# Editing a minibinder against a tetratricopeptide repeat protein

The target is a tetratricopeptide repeat protein, a fold built from stacked pairs of helices. Its site spans helices and neighbouring loops, with a mix of nonpolar, polar and charged side chains.

Target sequence: MSTMIDNLRAQCGGPRDGALLRFSLGNALSGEGRHAEAVEELRRAVQFDPGYSAAWKLLGKTLVALEDNDAAADAYHHGITAARARGDKQAEKEMTVFLRRLGR

Starting minibinder, 80 residues: SRNEEIARKILEEMEKYSKKLEPIIDKMTEKEKKEYQSGKVMIWVFRIYLEDNIEILESHLKVGLDNLKDLIKIYKRLNQ

Modelled complex:
């Protein structure tokens, strides 16, 4: 997995850079417990595609793992907006629950 | 979904060419080696998206197709 993380990083800034690559890198980093690094990449993913509700959701979860609940709430709010715009009721409900757990 | 079906076909083709290229990596140019590694990365990405039911957008399919085209080009050059 960490060799794959290195390979993903090598593609950053290149012709294959984008929301797909950045989300995949953030997902891999988060899965290894490298939450601060994951947040950096997931922020890039949502910069590439602000409508990528899955990326907002993972960003929020990763920020909770870092105990940054204010940033996590912000990410979940953006994710809810993105899910609503696409008609994804399940994703919207899921992130609403996550937001409530944060006291927001 | 249609994008999910297309992604599976792209993944299958990337895996096919990546396997064909693996034993002849030493014959690749440095640029081709980078393209081969990008292909291995994209195979892993598509597997995760499909296995975890992550939504696949049309822009994601284009990225996969571009990677597949690179792998095919390398294979054709080395097997002429």
């Amino acid at each position: 997995m960490s060799t794959m993380i290195d390979n993903l990083r090598a593609q950053c800034g290149g012709p294959r850079d984008g929301a797909l690559l950045r989300f995949s890198l953030g997902n891999a980093l988060s899965g290894e417990g490298r939450h601060a690094e994951a947040v950096e990449e997931l922020r890039r993913a949502v910069q590439f595609d602000p409508g990528y509700s899955a990326a907002w959701k993972l960003l929020g979860k990763t920020l909770v793992a870092l105990e940054d609940n204010d940033a996590a709430a912000d990410a979940y709010h953006h994710g809810i907006t993105a899910a609503r715009a696409r008609g994804d009721k399940q994703a919207e409900k899921e992130m609403t629950v996550f937001l409530r757990r944060l006291g927001r | 979904s249609r994008n999910e079906e297309i992604a599976r076909k792209i993944l299958e083709e990337m895996e096919k060419y990546s396997k064909k290229l693996e034993p002849i990596i030493d014959k690749m140019t440095e640029k081709e080696k980078k393209e081969y590694q990008s292909g291995k990365v994209m195979i892993w990405v598509f597997r995760i998206y499909l296995e975890d039911n992550i939504e696949i957008l049309e822009s994601h399919l284009k990225v996969g197709l571009d990677n597949l085209k690179d792998l095919i080009k390398i294979y054709k050059r080395l097997n002429q």

All structures and outcomes here come from a predictive model, not from binding measurements. Each design makes one edit to the running best binder and is compared with it.

## Design 1: N67S

Binder N67 lies in helix 3. The model cannot place the starting binder reliably, so this residue's contacts are unknown. What does a smaller polar side chain do here?

Result: The edit is predicted to boost binding greatly, and it joins the running best. S67 forms a hydrogen bond with target R16. Serine may fit beside this loop arginine more easily than the larger asparagine does.

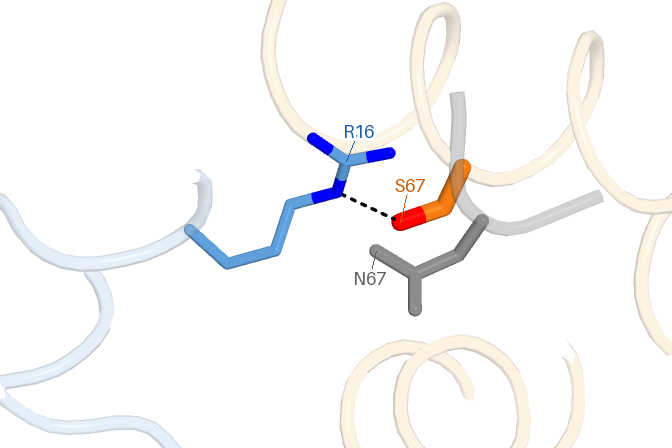
N67S beside target R16, with the old side chain in gray, the new one in orange and target residues in blue. These views use one predicted model apiece and draw its polar contacts as dashes; the text goes by what most predictions agree on, which may be fewer bonds.

## Design 2: E55Q

In a binder loop, E55 forms a salt bridge with target R86 while lying near the like charge of target D88. How does neutral glutamine compare?

Result: By the model, this design is far less likely to bind, so E55 stays. Q55 only grazes target Y52, S53, A54 and R86, and binder V63 loses its packing against target R16. The attraction to R86 probably outweighs any repulsion from D88.

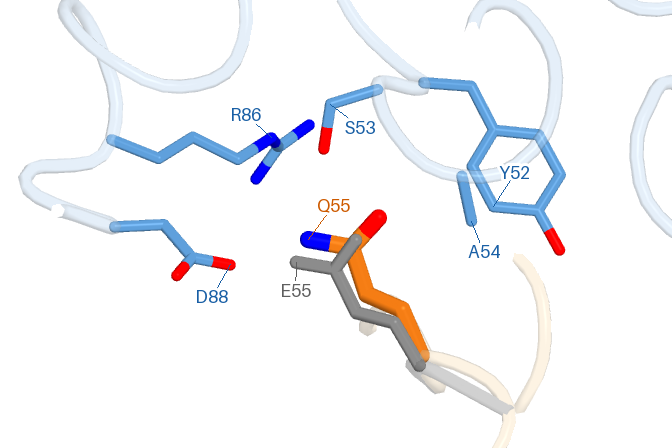
E55Q with target Y52, S53, A54, R86 and D88.

## Design 3: V45S

Binder V45, in helix 2, rests against target L20 and S24. What happens when it becomes serine?

Result: The edit is expected to hurt badly and is dropped. The model no longer settles on a placement for the binder. Serine is smaller and more polar than valine, so it probably covers the nonpolar L20 poorly.

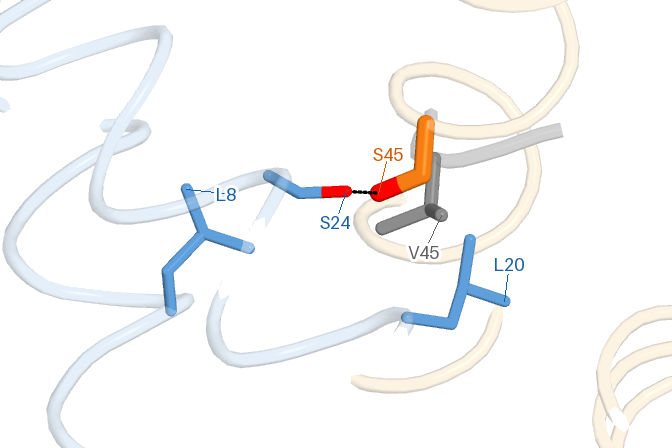
V45S with target L8, L20 and S24.

## Design 4: D66E

Binder D66, in helix 3, uses its backbone to hydrogen bond with target R16. Does it matter if the acidic side chain grows by one carbon?

Result: Glutamate is predicted to diminish binding, and D66 is kept. The backbone bond survives, but binder V63 stops packing against target R16. The longer side chain may disturb the fit around that arginine.

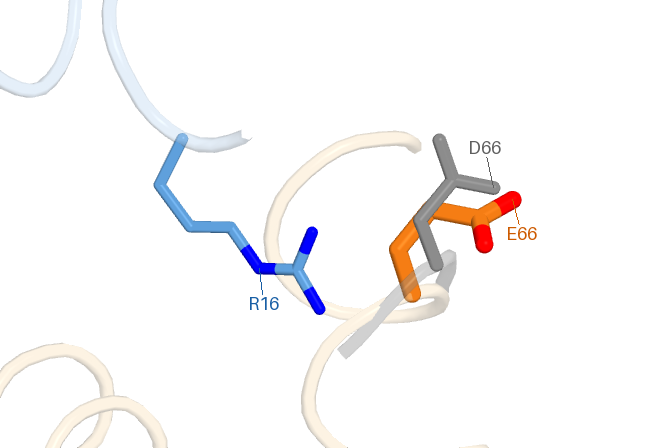
D66E beside target R16.

## Design 5: S59Y

Binder S59 sits in helix 3 and makes no lasting contact with the target. How does a large aromatic residue fare here?

Result: Tyrosine makes the design much less likely to bind, by the model, and is not kept. No reliable arrangement of the complex emerges. There is no lost serine contact to explain this, though the ring may crowd the interface.

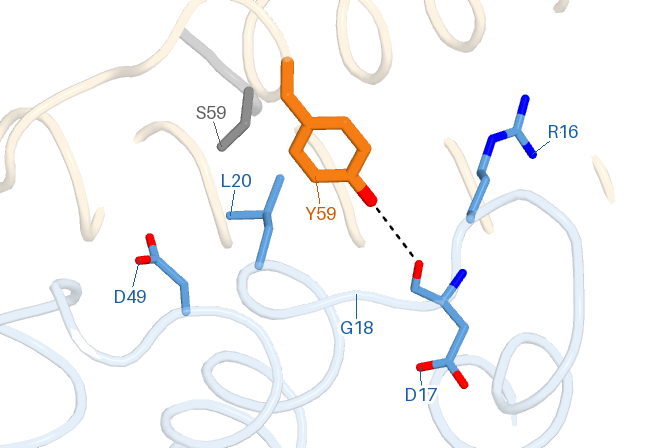
S59Y with target R16, D17, G18, L20 and D49.

## Design 6: E55D

The binder's loop residue E55 pairs with target R86, close to target D88. What follows if it keeps its charge but is shortened?

Result: The shorter acid is expected to hurt, so E55 remains. D55 still bridges to R86 and still lies near D88, which leaves the difference unexplained by contacts. The penalty is milder than with glutamine, suggesting that charge matters and that glutamate's reach adds something further.

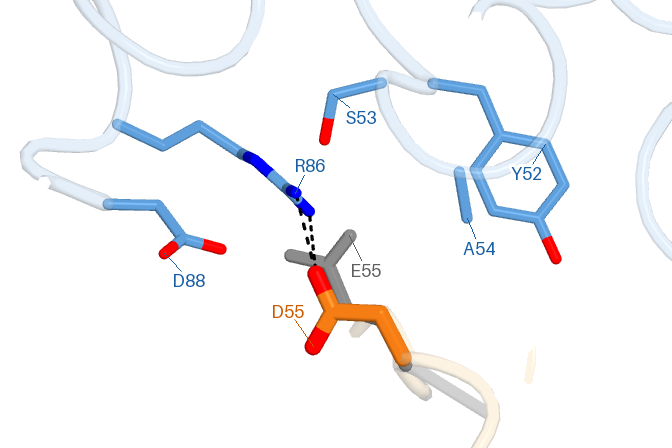
E55D with target Y52, S53, A54, R86 and D88.

## Design 7: L57K

L57, in the same binder loop, lies against the ring of target Y52. What is the effect of lysine here?

Result: Lysine is predicted to diminish binding sharply, and the running best is unchanged. The binder's position becomes uncertain. A flexible, charged chain is probably a poor substitute for leucine's branched, nonpolar surface against an aromatic ring.

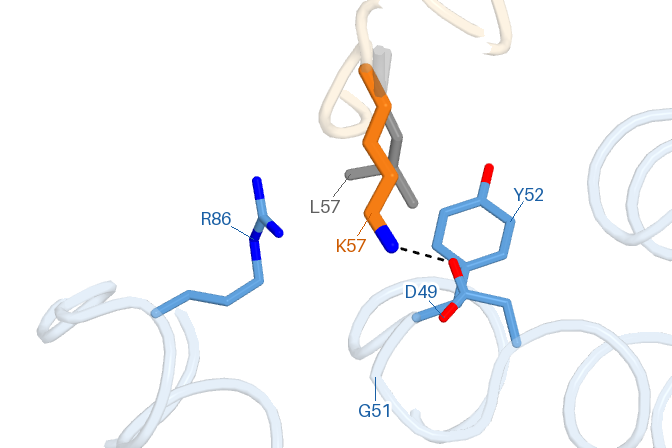
L57K with target D49, G51, Y52 and R86.

## Design 8: V63D

From helix 3, binder V63 packs against target R16 and L20. How does aspartate fare between an arginine and a leucine?

Result: This design is far less likely to bind, by the model, so V63 stays. The complex has no dependable predicted geometry. Aspartate could in principle pair with R16, but burying a charge beside L20 probably costs more than that would return.

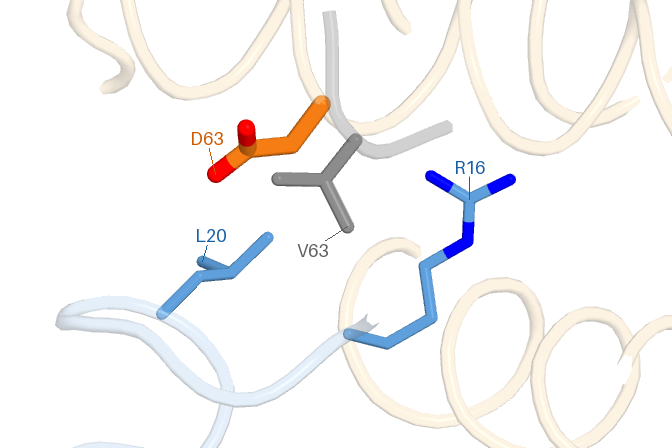
V63D with target R16 and L20.

## Design 9: M42E

Binder M42, in helix 2, lightly brushes target R16, L20 and L21. What does a negative charge do at this position?

Result: Glutamate is expected to hurt a great deal and is set aside. The model cannot dock this variant with confidence. Although methionine's contacts are light, the two nearby leucines may make this an unfavorable place for a charge.

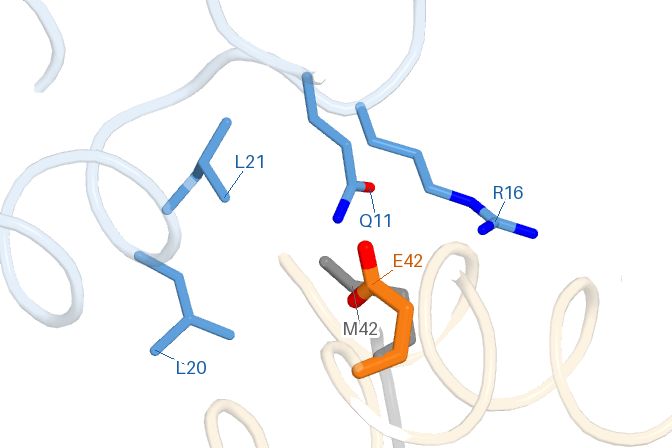
M42E with target Q11, R16, L20 and L21.

## Design 10: I48T

Binder I48, also in helix 2, makes only glancing contact with target N27. How does threonine, similarly branched but smaller and polar, compare?

Result: The design is far more likely to bind, by the model, and becomes the running best, carrying N67S and I48T. T48 touches N27 just as lightly, so the contacts do not explain the gain. A hydroxyl may suit this polar neighbourhood better than a purely hydrocarbon chain.

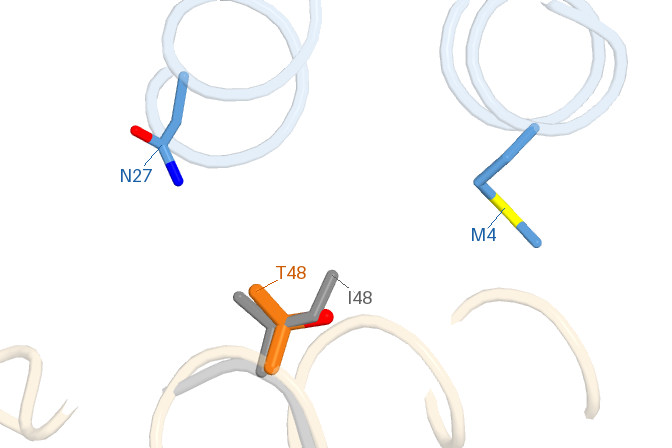
I48T with target M4 and N27.

## Design 11: D66Y

In helix 3, binder D66 meets target R16 through a backbone hydrogen bond. What happens when tyrosine replaces the acid?

Result: The edit is predicted to diminish binding severely and is not carried forward. The binder has no clear placement. Both replacements at this position are larger than aspartate, so bulk may be the problem, and tyrosine also removes a negative charge near R16.

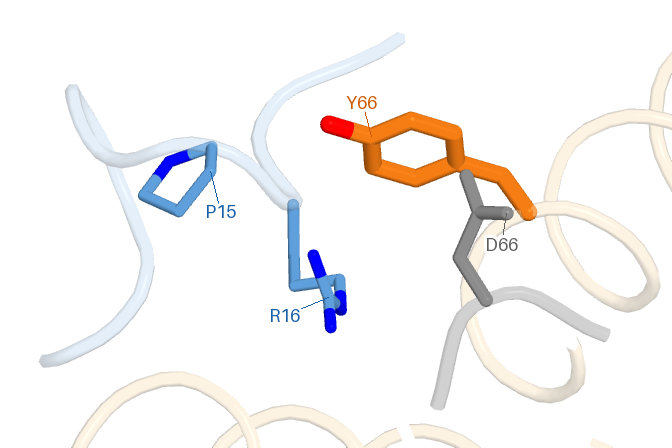
D66Y with target P15 and R16.

## Design 12: F46V

Binder F46, in helix 2, only just reaches target L20. What comes of trading its ring for valine?

Result: Valine is expected to hurt greatly, so F46 is retained. V46 has no consistent target contact. Binder L57 gains packing against target R86, but binder S67 loses its hydrogen bond to target R16. The ring may brace the binder's helices, so that removing it shifts contacts elsewhere.

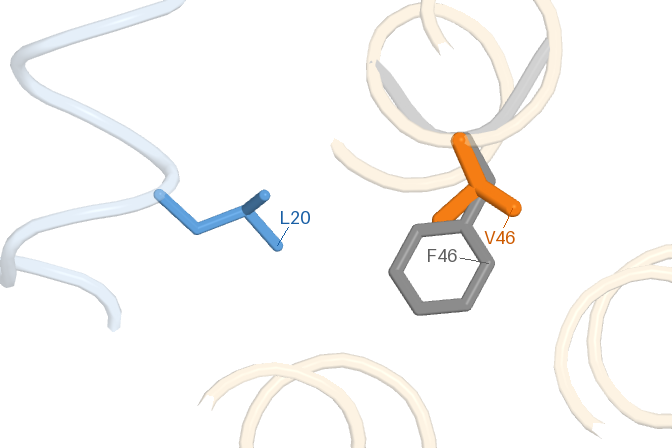
F46V beside target L20.

## Design 13: D70K

Binder D70, in helix 3, forms a salt bridge with target R16. What does reversing its charge do?

Result: By the model, the lysine variant is much less likely to bind, and D70 stays. No trustworthy pose is found. The likely reason is that the edit removes R16's acidic partner and puts a repelling positive charge in its place.

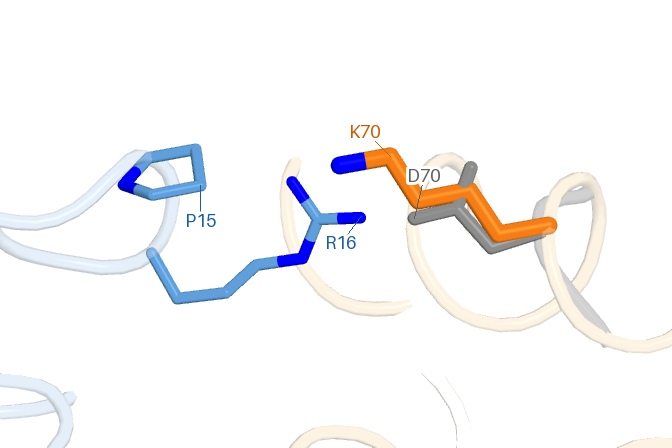
D70K overlaid on the earlier design's pose, with target P15 and R16.

## Design 14: E55L

Binder E55 reaches from its loop to form a salt bridge with target R86, near target D88. How does a nonpolar side chain fare there?

Result: Leucine is predicted to diminish binding strongly and is dropped. L55 makes only faint contact with R86 and D88. Both neutral replacements carry large penalties while aspartate's is milder, which suggests that this position favors an acid.

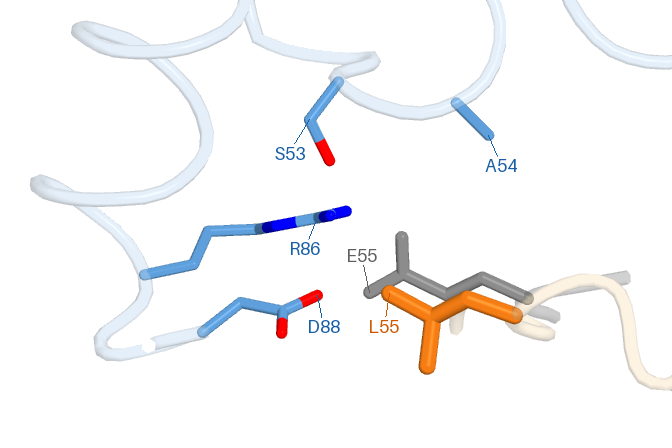
E55L with target S53, A54, R86 and D88.

## Design 15: L57S

The binder's loop residue L57 leans on target Y52. What if it becomes small, polar and uncharged?

Result: Serine is expected to hurt heavily, leaving L57 in place. The model is unsure where this binder sits. Since lysine and serine fare alike, the shared cause is probably the loss of leucine's nonpolar packing.

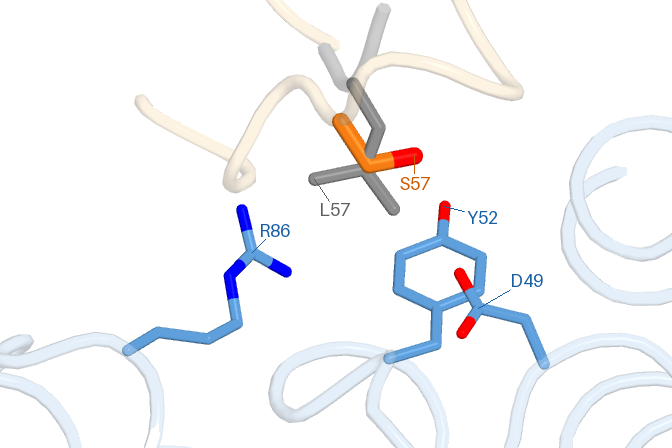
L57S with target D49, Y52 and R86.

## Design 16: Y49L

Binder Y49, in helix 2, packs against target L20 and F23, and hydrogen bonds to target Y52 and the backbone of L20. What does leucine do in its place?

Result: The edit is predicted to boost binding and joins the running best. L49 keeps only the packing against L20. Binder L57 gains packing against target R86, while binder M42 and V63 lose theirs against target R16 and L20, respectively. These contacts offer no clear explanation. Leucine may let the binder settle differently while avoiding the cost of burying a hydroxyl.

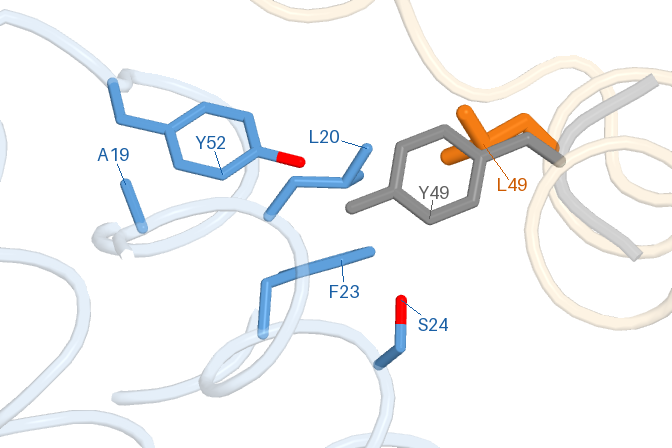
Y49L with target A19, L20, F23, S24 and Y52.

## The overall best: N67S, I48T and Y49L

Final sequence: SRNEEIARKILEEMEKYSKKLEPIIDKMTEKEKKEYQSGKVMIWVFRTLLEDNIEILESHLKVGLDSLKDLIKIYKRLNQ

Design 16 is the overall best. By the model, it is far more likely to bind than the start, and its interface is predicted with confidence.

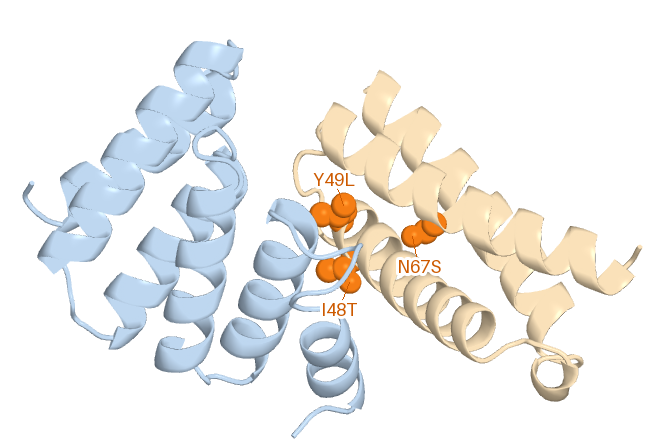
The final complex, with the target in pale blue, the binder in pale orange and the side chains changed by N67S, I48T and Y49L as orange spheres.

## What this target wants from a binder

Around target R16, the predictions favor compact polar partners in binder helix 3: S67 for a hydrogen bond, D70 for a salt bridge and D66, which bonds through its backbone.

Around target L20, F23 and Y52, they favor mostly nonpolar packing. Binder V45 and L49 cover L20, and binder L57 lies against Y52 and target R86. Other modelled contacts are untested by edits: binder I54 meets F23, binder H60 meets L20 and Y52, and binder S38, V41 and W44 engage the patch formed by target M4, N7, L8 and Q11.

The model prefers threonine to isoleucine at binder position 48, near target N27. It also prefers glutamate at binder position 55, although the final complex shows only its closeness to target D88, without the earlier salt bridge to R86.

In the binder, the predictions argue against acids at 42 and 63, polar replacements at 45 and 57, added bulk at 59 and 66, a neutral residue at 55, a positive charge at 70 and shrinking F46. Even residues with little direct contact can strongly affect predicted binding.